# Mutating an antibody Fv against a Vibrio GreA/GreB domain protein

A phenylalanine on a target loop was the landmark of this site, lying where the antibody's heavy and light chains met. It belonged to a Vibrio protein containing a transcription elongation factor GreA/GreB C-terminal domain. All structures and binding outcomes here were computed, and none was measured.

Target: MEDIYPYENFDIKRRANIGDRVKFFDEERNKSYQIILVSNKKSNPNDGLISIYSYLGSSIFRLSENDNFELYIFGEKRKYKIKNISHEKTINNKR

Starting Fv: VH: QVQLVQSGAEVKKPGSSVKVSCKASGGTSSSPKVHWVRQAPGQGLEWMGIIDSDDGYTYYNQRFKGRVTITADESTSTAYMELSSLRSEDTAVYYCARDDSLLGGLPGMSVWGQGTLVTVSS VL: DIVMTQTPLSLSVTPGQPASISCRSSQSLQYKNANALLHWYLQKPGQSPQLLIYEDSSRASGVPDRFSGSGSGTDFTLKISRVEAEDVGVYYCMQNQEGPPTFGQGTKLEIK

Computed backbone of the complex, before any changes:
């Protein structure tokens, strides 16, 4: 790859962080998922609020769109791809 | 809320098969993942396998070497575990357990059935 | 398979006193900066097991805060800050990080 224009290439560098909604995909099972990354205090897995210290959250934390990650669940490797990361600001988003 | 009700106790001869059912009730709309765990008399817990009832995907404990088959019927909200080539060592209480986690096993087996005693004797 | 070893196998506790149960895995359950895939179950007399703690230290829904889990690597502990009569039963640790999920042999808790 040649020189990368700085501002054009930076639009793909969002890294999953607390407050982000992250969508990811399991190609083997053709299933899509989404979560919101949160701190331990705000963790509520049943509502899709996943701590960055959880097994799932720590595996997604700081990844970018199109990054892959793997989990071992019941001894079996599962492969996922990050499809989308978007900001879910709680300060500006009253629900 | 959600309850798991299992089929009744069974007495089986060595070499035969048993099929235990696990019916979910209590108004859930999700496609749960269902684990099977057994407990021999006076002993601890042994994990047998899991089914994702959404797509039928299964994982089995290799200790059973293909003797266990787990299936699910979405229309009846019922999971099944069949154990073949029964031996006296298979005498145990067999539990189903519901897993509502996003990916299975995280956070794990939160709701358990009442257990089904299977006795294997000649 | 990962062998989970619990100590003690049995303990008798005066009501209101603390209790501590240890669980050791045959290999490390540490994975990056994540909580270990190490869980605790209670099987009360005549009942099915119930989940108490998942991912090392997270309490399952409805579990009182007198129950706490901690640990890392190969050594994990379940603590009950103040034992009550309803806490009687057999406690199991379980790992599901590698191979088939495996349980410890259990720790029977009784009230003396």
């Amino acid at each position: 790859m040649e020189d990368i224009y700085p501002y054009e290439n930076f639009d793909i560098k969002r890294r999953a962080n607390i407050g982000d909604r992250v969508k990811f995909f399991d190609e083997e099972r053709n299933k899509s998922y989404q979560i919101i990354l949160v701190s331990n205090k705000k963790s509520n897995p049943n509502d899709g609020l996943i701590s960055i210290y959880s097994y799932l959250g720590s595996s997604i934390f700081r990844l970018s769109e199109n990054d892959n990650f793997e989990l071992y669940i019941f001894g079996e490797k599962r492969k996922y791809k990050i499809k989308n990361i978007s900001h879910e600001k709680t300060i500006n988003n009253k629900r | 809320q959600v309850q798991l009700v299992q089929s009744g106790a069974e007495v089986k001869k060595p070499g035969s098969s048993v099929k235990v059912s696990c019916k979910a009730s209590g108004g859930t709309s999700s496609s749960p993942k269902v684990h099977w765990v057994r407990q021999a008399p006076g002993q601890g817990l042994e994990w047998m396998g899991i089914i994702d009832s959404d797509d039928g995907y299964t994982y089995y404990n290799q200790r059973f070497k293909g003797r266990v088959t787990i299936t699910a019927d979405e229309s009846t909200s019922t999971a099944y575990m069949e154990l073949s080539s029964l031996r006296s060592e298979d005498t145990a209480v067999y539990y189903c357990a519901r897993d509502d986690s996003l990916l299975g096993g995280l956070p794990g087996m939160s709701v358990w059935g009442q257990g089904t005693l299977v006795t294997v004797s000649s | 398979d990962i062998v989970m070893t619990q100590t003690p196998l049995s303990l008798s506790v005066t009501p209101g006193q603390p209790a501590s149960i240890s669980c050791r895995s045959s290999q490390s359950l540490q994975y990056k900066n994540a909580n270990a895939l190490l869980h605790w179950y209670l099987q009360k007399p005549g009942q099915s097991p119930q989940l108490l703690i998942y991912e090392d230290s997270s309490r399952a829904s409805g579990v009182p805060d007198r129950f706490s889990g901690s640990g890392s690597g190969t050594d994990f502990t379940l603590k009950i800050s103040r034992v009550e009569a309803e806490d009687v039963g057999v406690y199991y640790c379980m790992q599901n990080q590698e191979g088939p999920p495996t349980f410890g042999q259990g720790t029977k808790l009784e009230i003396k």

Numbering is sequential along each chain. Antibody residues are marked heavy or light, and unmarked residues belong to the target.

Initially, that phenylalanine, F74, rested against heavy H35, W47 and I50 and light P101. Three CDR-H2 aspartates paired with target K31, CDR-H3 leucines covered a patch around target Y33 and L56, and CDR-L1 gathered around target Y55.

## Round 1: heavy D100N

The predicted affinity of heavy D100N came out about even with the starting design, which remained the current lead. The CDR-H3 aspartate had no steady target contact, and its neutral counterpart only grazed N46. Elsewhere, heavy L103 lost its backbone hydrogen bond to target R78.

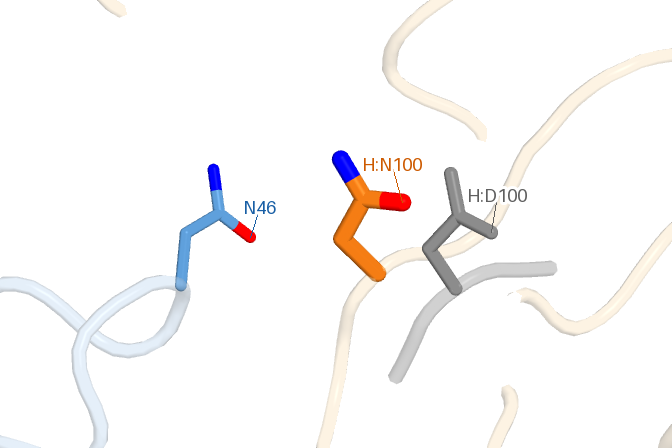
Heavy D100N near target N46, with the old side chain gray, the new one orange and target residues blue. In every panel, a dashed line is a polar contact in that particular model; the text counts only contacts that most of the models share.

## Round 2: heavy D99M

With heavy D99M, predicted binding went down sharply. The aspartate had only brushed F74, and the variant could not be placed reliably. So slight a contact did not explain the loss; perhaps the aspartate supported the shape of CDR-H3.

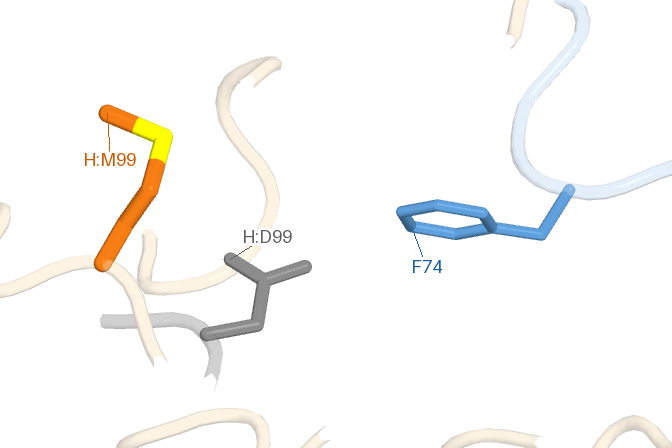
Heavy D99M beside target F74.

## Round 3: heavy L102D

For heavy L102D, the prediction was a large loss of affinity. The CDR-H3 leucine had lain against Y33, whereas the aspartate variant found no dependable pose. Stripping water from a carboxylate to set it against an aromatic ring was probably too costly.

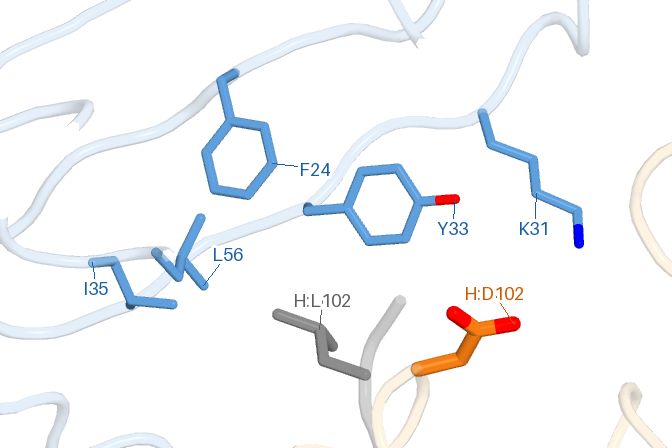
Heavy L102D laid onto the earlier pose, with target F24, K31, Y33, I35 and L56.

## Round 4: light E55K

Upon light E55K, the complex was predicted to form less readily. The CDR-L2 glutamate had hydrogen-bonded to the backbone of target Y55, and the variant's placement was uncertain. A lysine side chain cannot accept that bond, a likely reason for the decline.

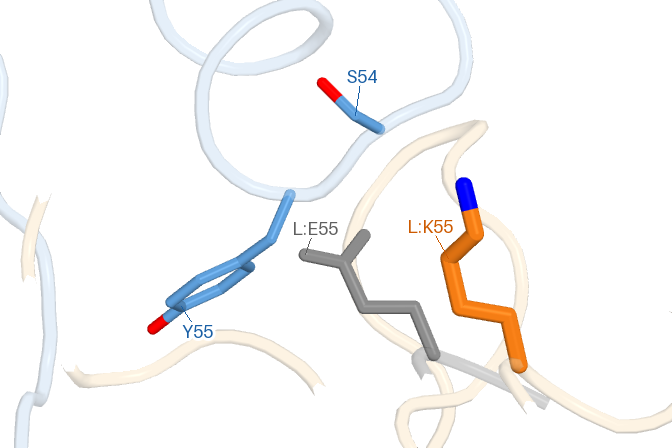
Light E55K with target S54 and Y55.

## Round 5: light G99Y

Light G99Y came out ahead in predicted affinity and became the current lead. The CDR-L3 glycine had made a backbone hydrogen bond with G75; the tyrosine instead lay against F74 and G75.

The pose shifted too. Heavy K33 and D52 reached target F74 as heavy W47 left it. Heavy D52 switched its salt bridge from target K31 to R78, and heavy D55 lost its own to K31. The gain could have reflected the added aromatic surface, the rearrangement, or both.

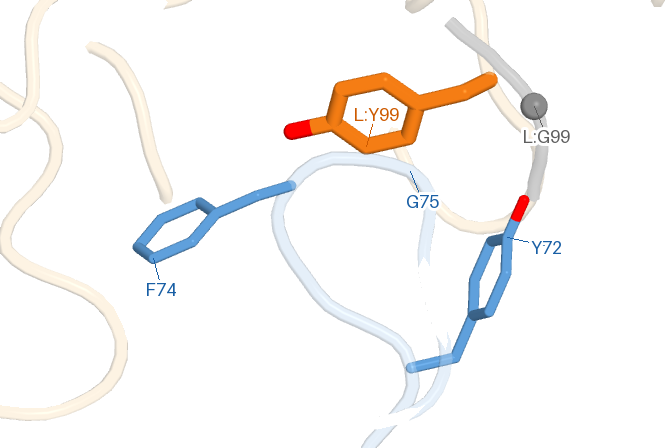
Light G99Y with target Y72, F74 and G75.

## Round 6: heavy L102Y

Making heavy L102Y sent predicted binding far below that of the current lead. In the shifted pose, the leucine had nestled among F24, Y33, L56 and Y80. Tyrosine kept only Y33, and light E55 lost its bond to the target backbone. The pocket apparently suited a branched aliphatic group better than a longer, flat ring.

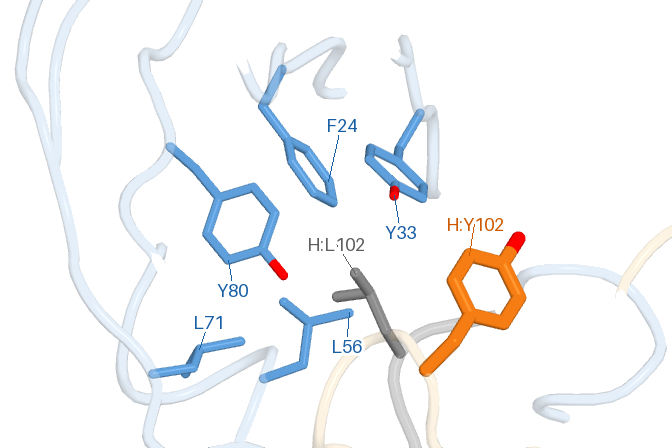
Heavy L102Y with target F24, Y33, L56, L71 and Y80.

## Round 7: heavy L102P

The computed outcome for heavy L102P was a severe loss of affinity. No trustworthy pose emerged. Proline probably could not fill the leucine's hydrophobic pocket, and its ring may also have distorted the CDR-H3 backbone.

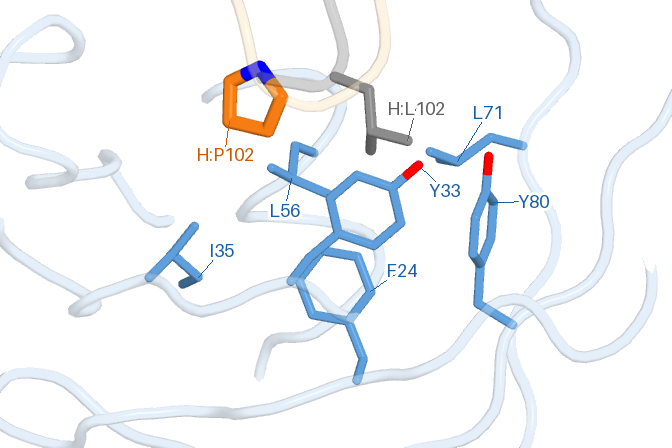
Heavy L102P laid onto the earlier pose, with target F24, Y33, I35, L56, L71 and Y80.

## Round 8: light A34V

After light A34V, the modelled complex formed far less readily. The CDR-L1 alanine had sat just within reach of Y53, S54 and S58, while the valine variant had no reliable placement. Those faint contacts may have marked a gap too narrow for a branched side chain.

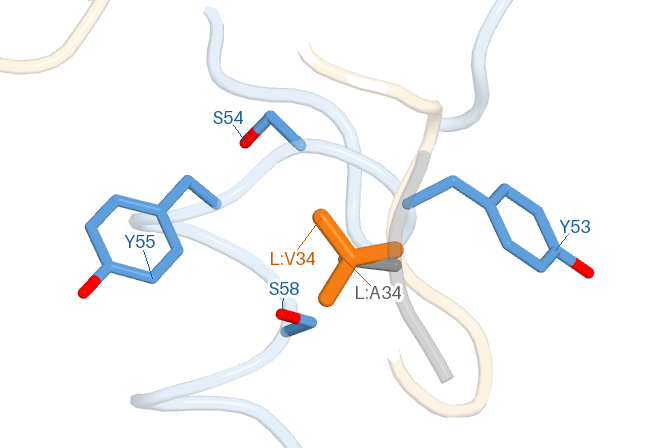
Light A34V with target Y53, S54, Y55 and S58.

## Round 9: light A34E

Set against the current lead, light A34E fell far behind in predicted affinity. Glutamate added length and charge where alanine had skimmed the target, and again the pose was unresolved. Since nonpolar and charged replacements both lost ground, size seemed the shared problem.

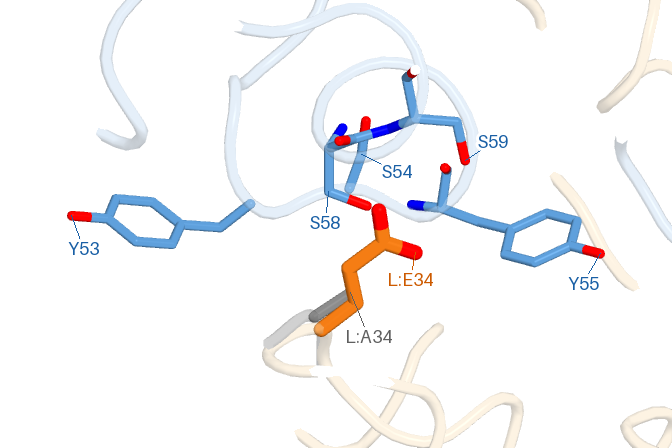
Light A34E laid onto the earlier pose, with target Y53, S54, Y55, S58 and S59.

## Round 10: heavy D54P

With heavy D54P, expected binding dropped steeply. The CDR-H2 aspartate had leaned on K31 and formed a salt bridge with it; the variant gave no convincing pose. Proline removed the charge and constrained the backbone, and either could have been responsible.

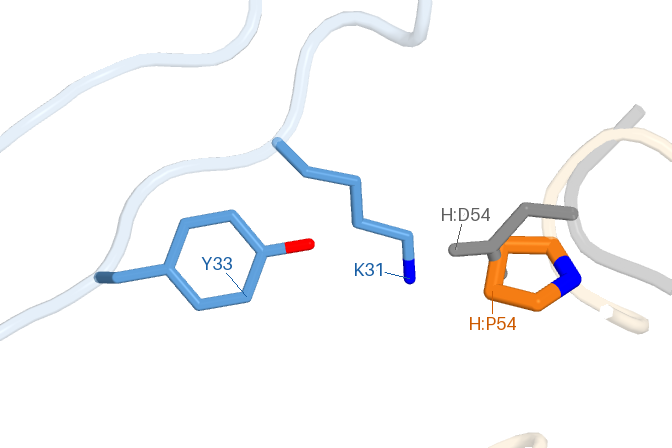
Heavy D54P laid onto the earlier pose, with target K31 and Y33.

## Round 11: heavy D100N

For heavy D100N, now made alongside light G99Y, the prediction was a gain of affinity, and the double mutant became the current lead. Neither aspartate nor asparagine touched the target steadily, although heavy L106 gained packing against target Y55. The benefit was presumably indirect and depended on the background, since the same mutation had been neutral in the starting design.

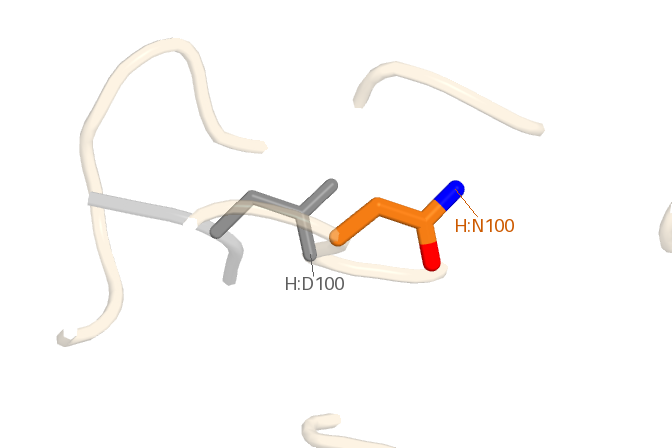
Heavy D100N, with no target residue close enough to be drawn.

## Round 12: heavy D54E

Upon heavy D54E, the complex was predicted to form about as readily, so the current lead kept its aspartate. Glutamate preserved the salt bridge to K31 and added some packing against it. The flexible lysine seemed to accommodate an acid of either length.

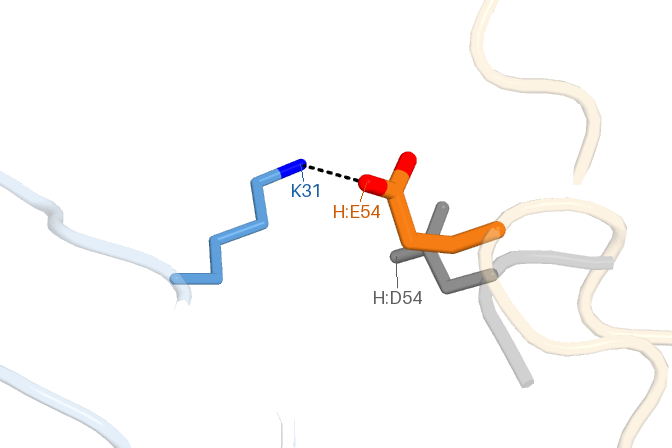
Heavy D54E beside target K31.

## Round 13: heavy G105F

The computed affinity of heavy G105F came out ahead, making this variant the current lead. The CDR-H3 glycine had scarcely reached F74, whereas phenylalanine pressed against both L56 and F74, plausibly filling a hydrophobic gap.

The pose moved again, which may also have contributed. Heavy Y59 met target G75 and heavy S101 met target P45, while heavy H35 and D52 withdrew from target F74.

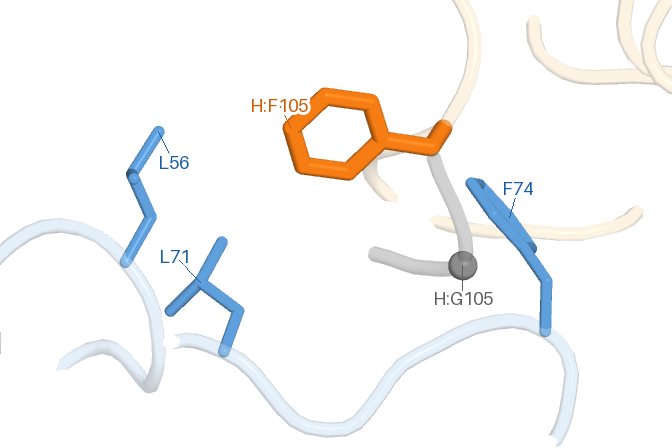
Heavy G105F, with the old binder laid onto the new pose, near target L56, L71 and F74.

## Round 14: heavy Y57V

Introducing heavy Y57V lowered predicted binding greatly. The CDR-H2 tyrosine had hydrogen-bonded to the F74 backbone and rested against F74 and E76. Valine, shorter and lacking a hydroxyl, held no steady contact. As the pose shifted, heavy K33 left target F74 and heavy D52 traded target R78 for K31, suggesting that the tyrosine had helped hold the orientation.

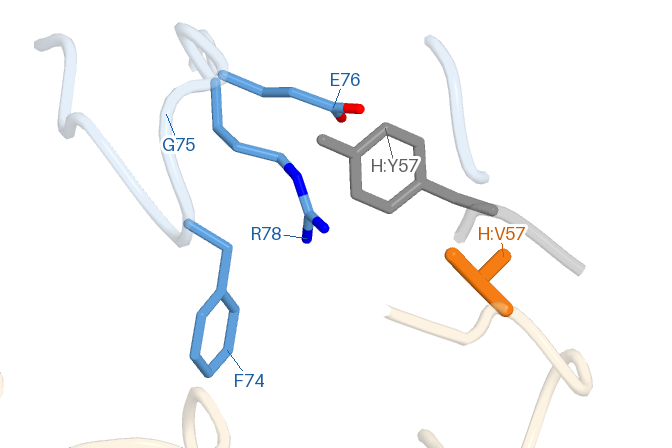
Heavy Y57V with target F74, G75, E76 and R78.

## Round 15: light L37I

Light L37I brought a large predicted loss of affinity. The CDR-L1 leucine had sat against target Y55, and the variant could not be positioned with confidence. Isoleucine has the same size but branches nearer the backbone, so shape was the likely cause.

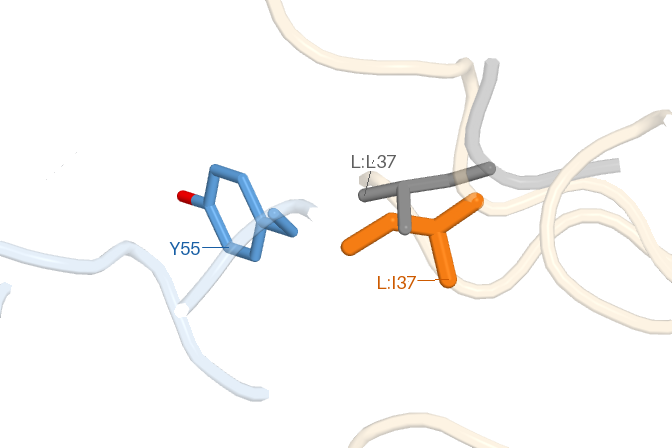
Light L37I beside target Y55.

## The design with light G99Y, heavy D100N and heavy G105F

The best design carried these three mutations. It was predicted to bind far better than the starting Fv, and its interface was modelled with confidence.

Final Fv: VH: QVQLVQSGAEVKKPGSSVKVSCKASGGTSSSPKVHWVRQAPGQGLEWMGIIDSDDGYTYYNQRFKGRVTITADESTSTAYMELSSLRSEDTAVYYCARDNSLLGFLPGMSVWGQGTLVTVSS VL: DIVMTQTPLSLSVTPGQPASISCRSSQSLQYKNANALLHWYLQKPGQSPQLLIYEDSSRASGVPDRFSGSGSGTDFTLKISRVEAEDVGVYYCMQNQEYPPTFGQGTKLEIK

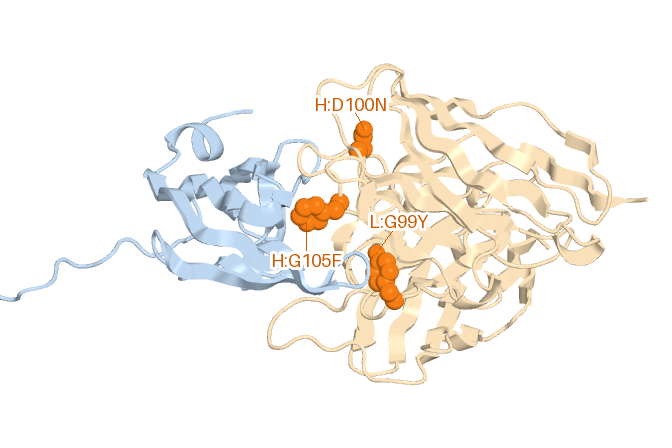
The whole final complex, with the target pale blue, the binder pale orange and the side chains that differ from the start as orange spheres.

## What the predictions favored

The predictions favored aromatic side chains around target F74: tyrosine at light 99, phenylalanine at heavy 105, and tyrosine at heavy 57, which also bonded to the target backbone. Heavy K33 and I50 completed that enclosure.

Near target Y33 and L56, they favored CDR-H3 leucines. Heavy L103 and L106 covered this patch in the final model. Leucine at heavy 102 far outranked aspartate, tyrosine and proline in earlier poses, although it was not among the final contacts. Asparagine at heavy 100 was preferred to aspartate only once light G99Y was present.

Along target Y53 to Y55, the preference was for a small alanine at light 34, leucine at light 37 and a hydrogen-bond-accepting glutamate at light 55, with light Y31 and N35 adding contacts. Target R29, K31 and R78 were met by acids at heavy 52, 54 and 55, and either acid served at heavy 54.

The changes to avoid, by these predictions, were proline at heavy 54 or 102, an acid or tyrosine at heavy 102, methionine at heavy 99, valine at heavy 57, extra bulk at light 34, isoleucine at light 37 and charge reversal at light 55.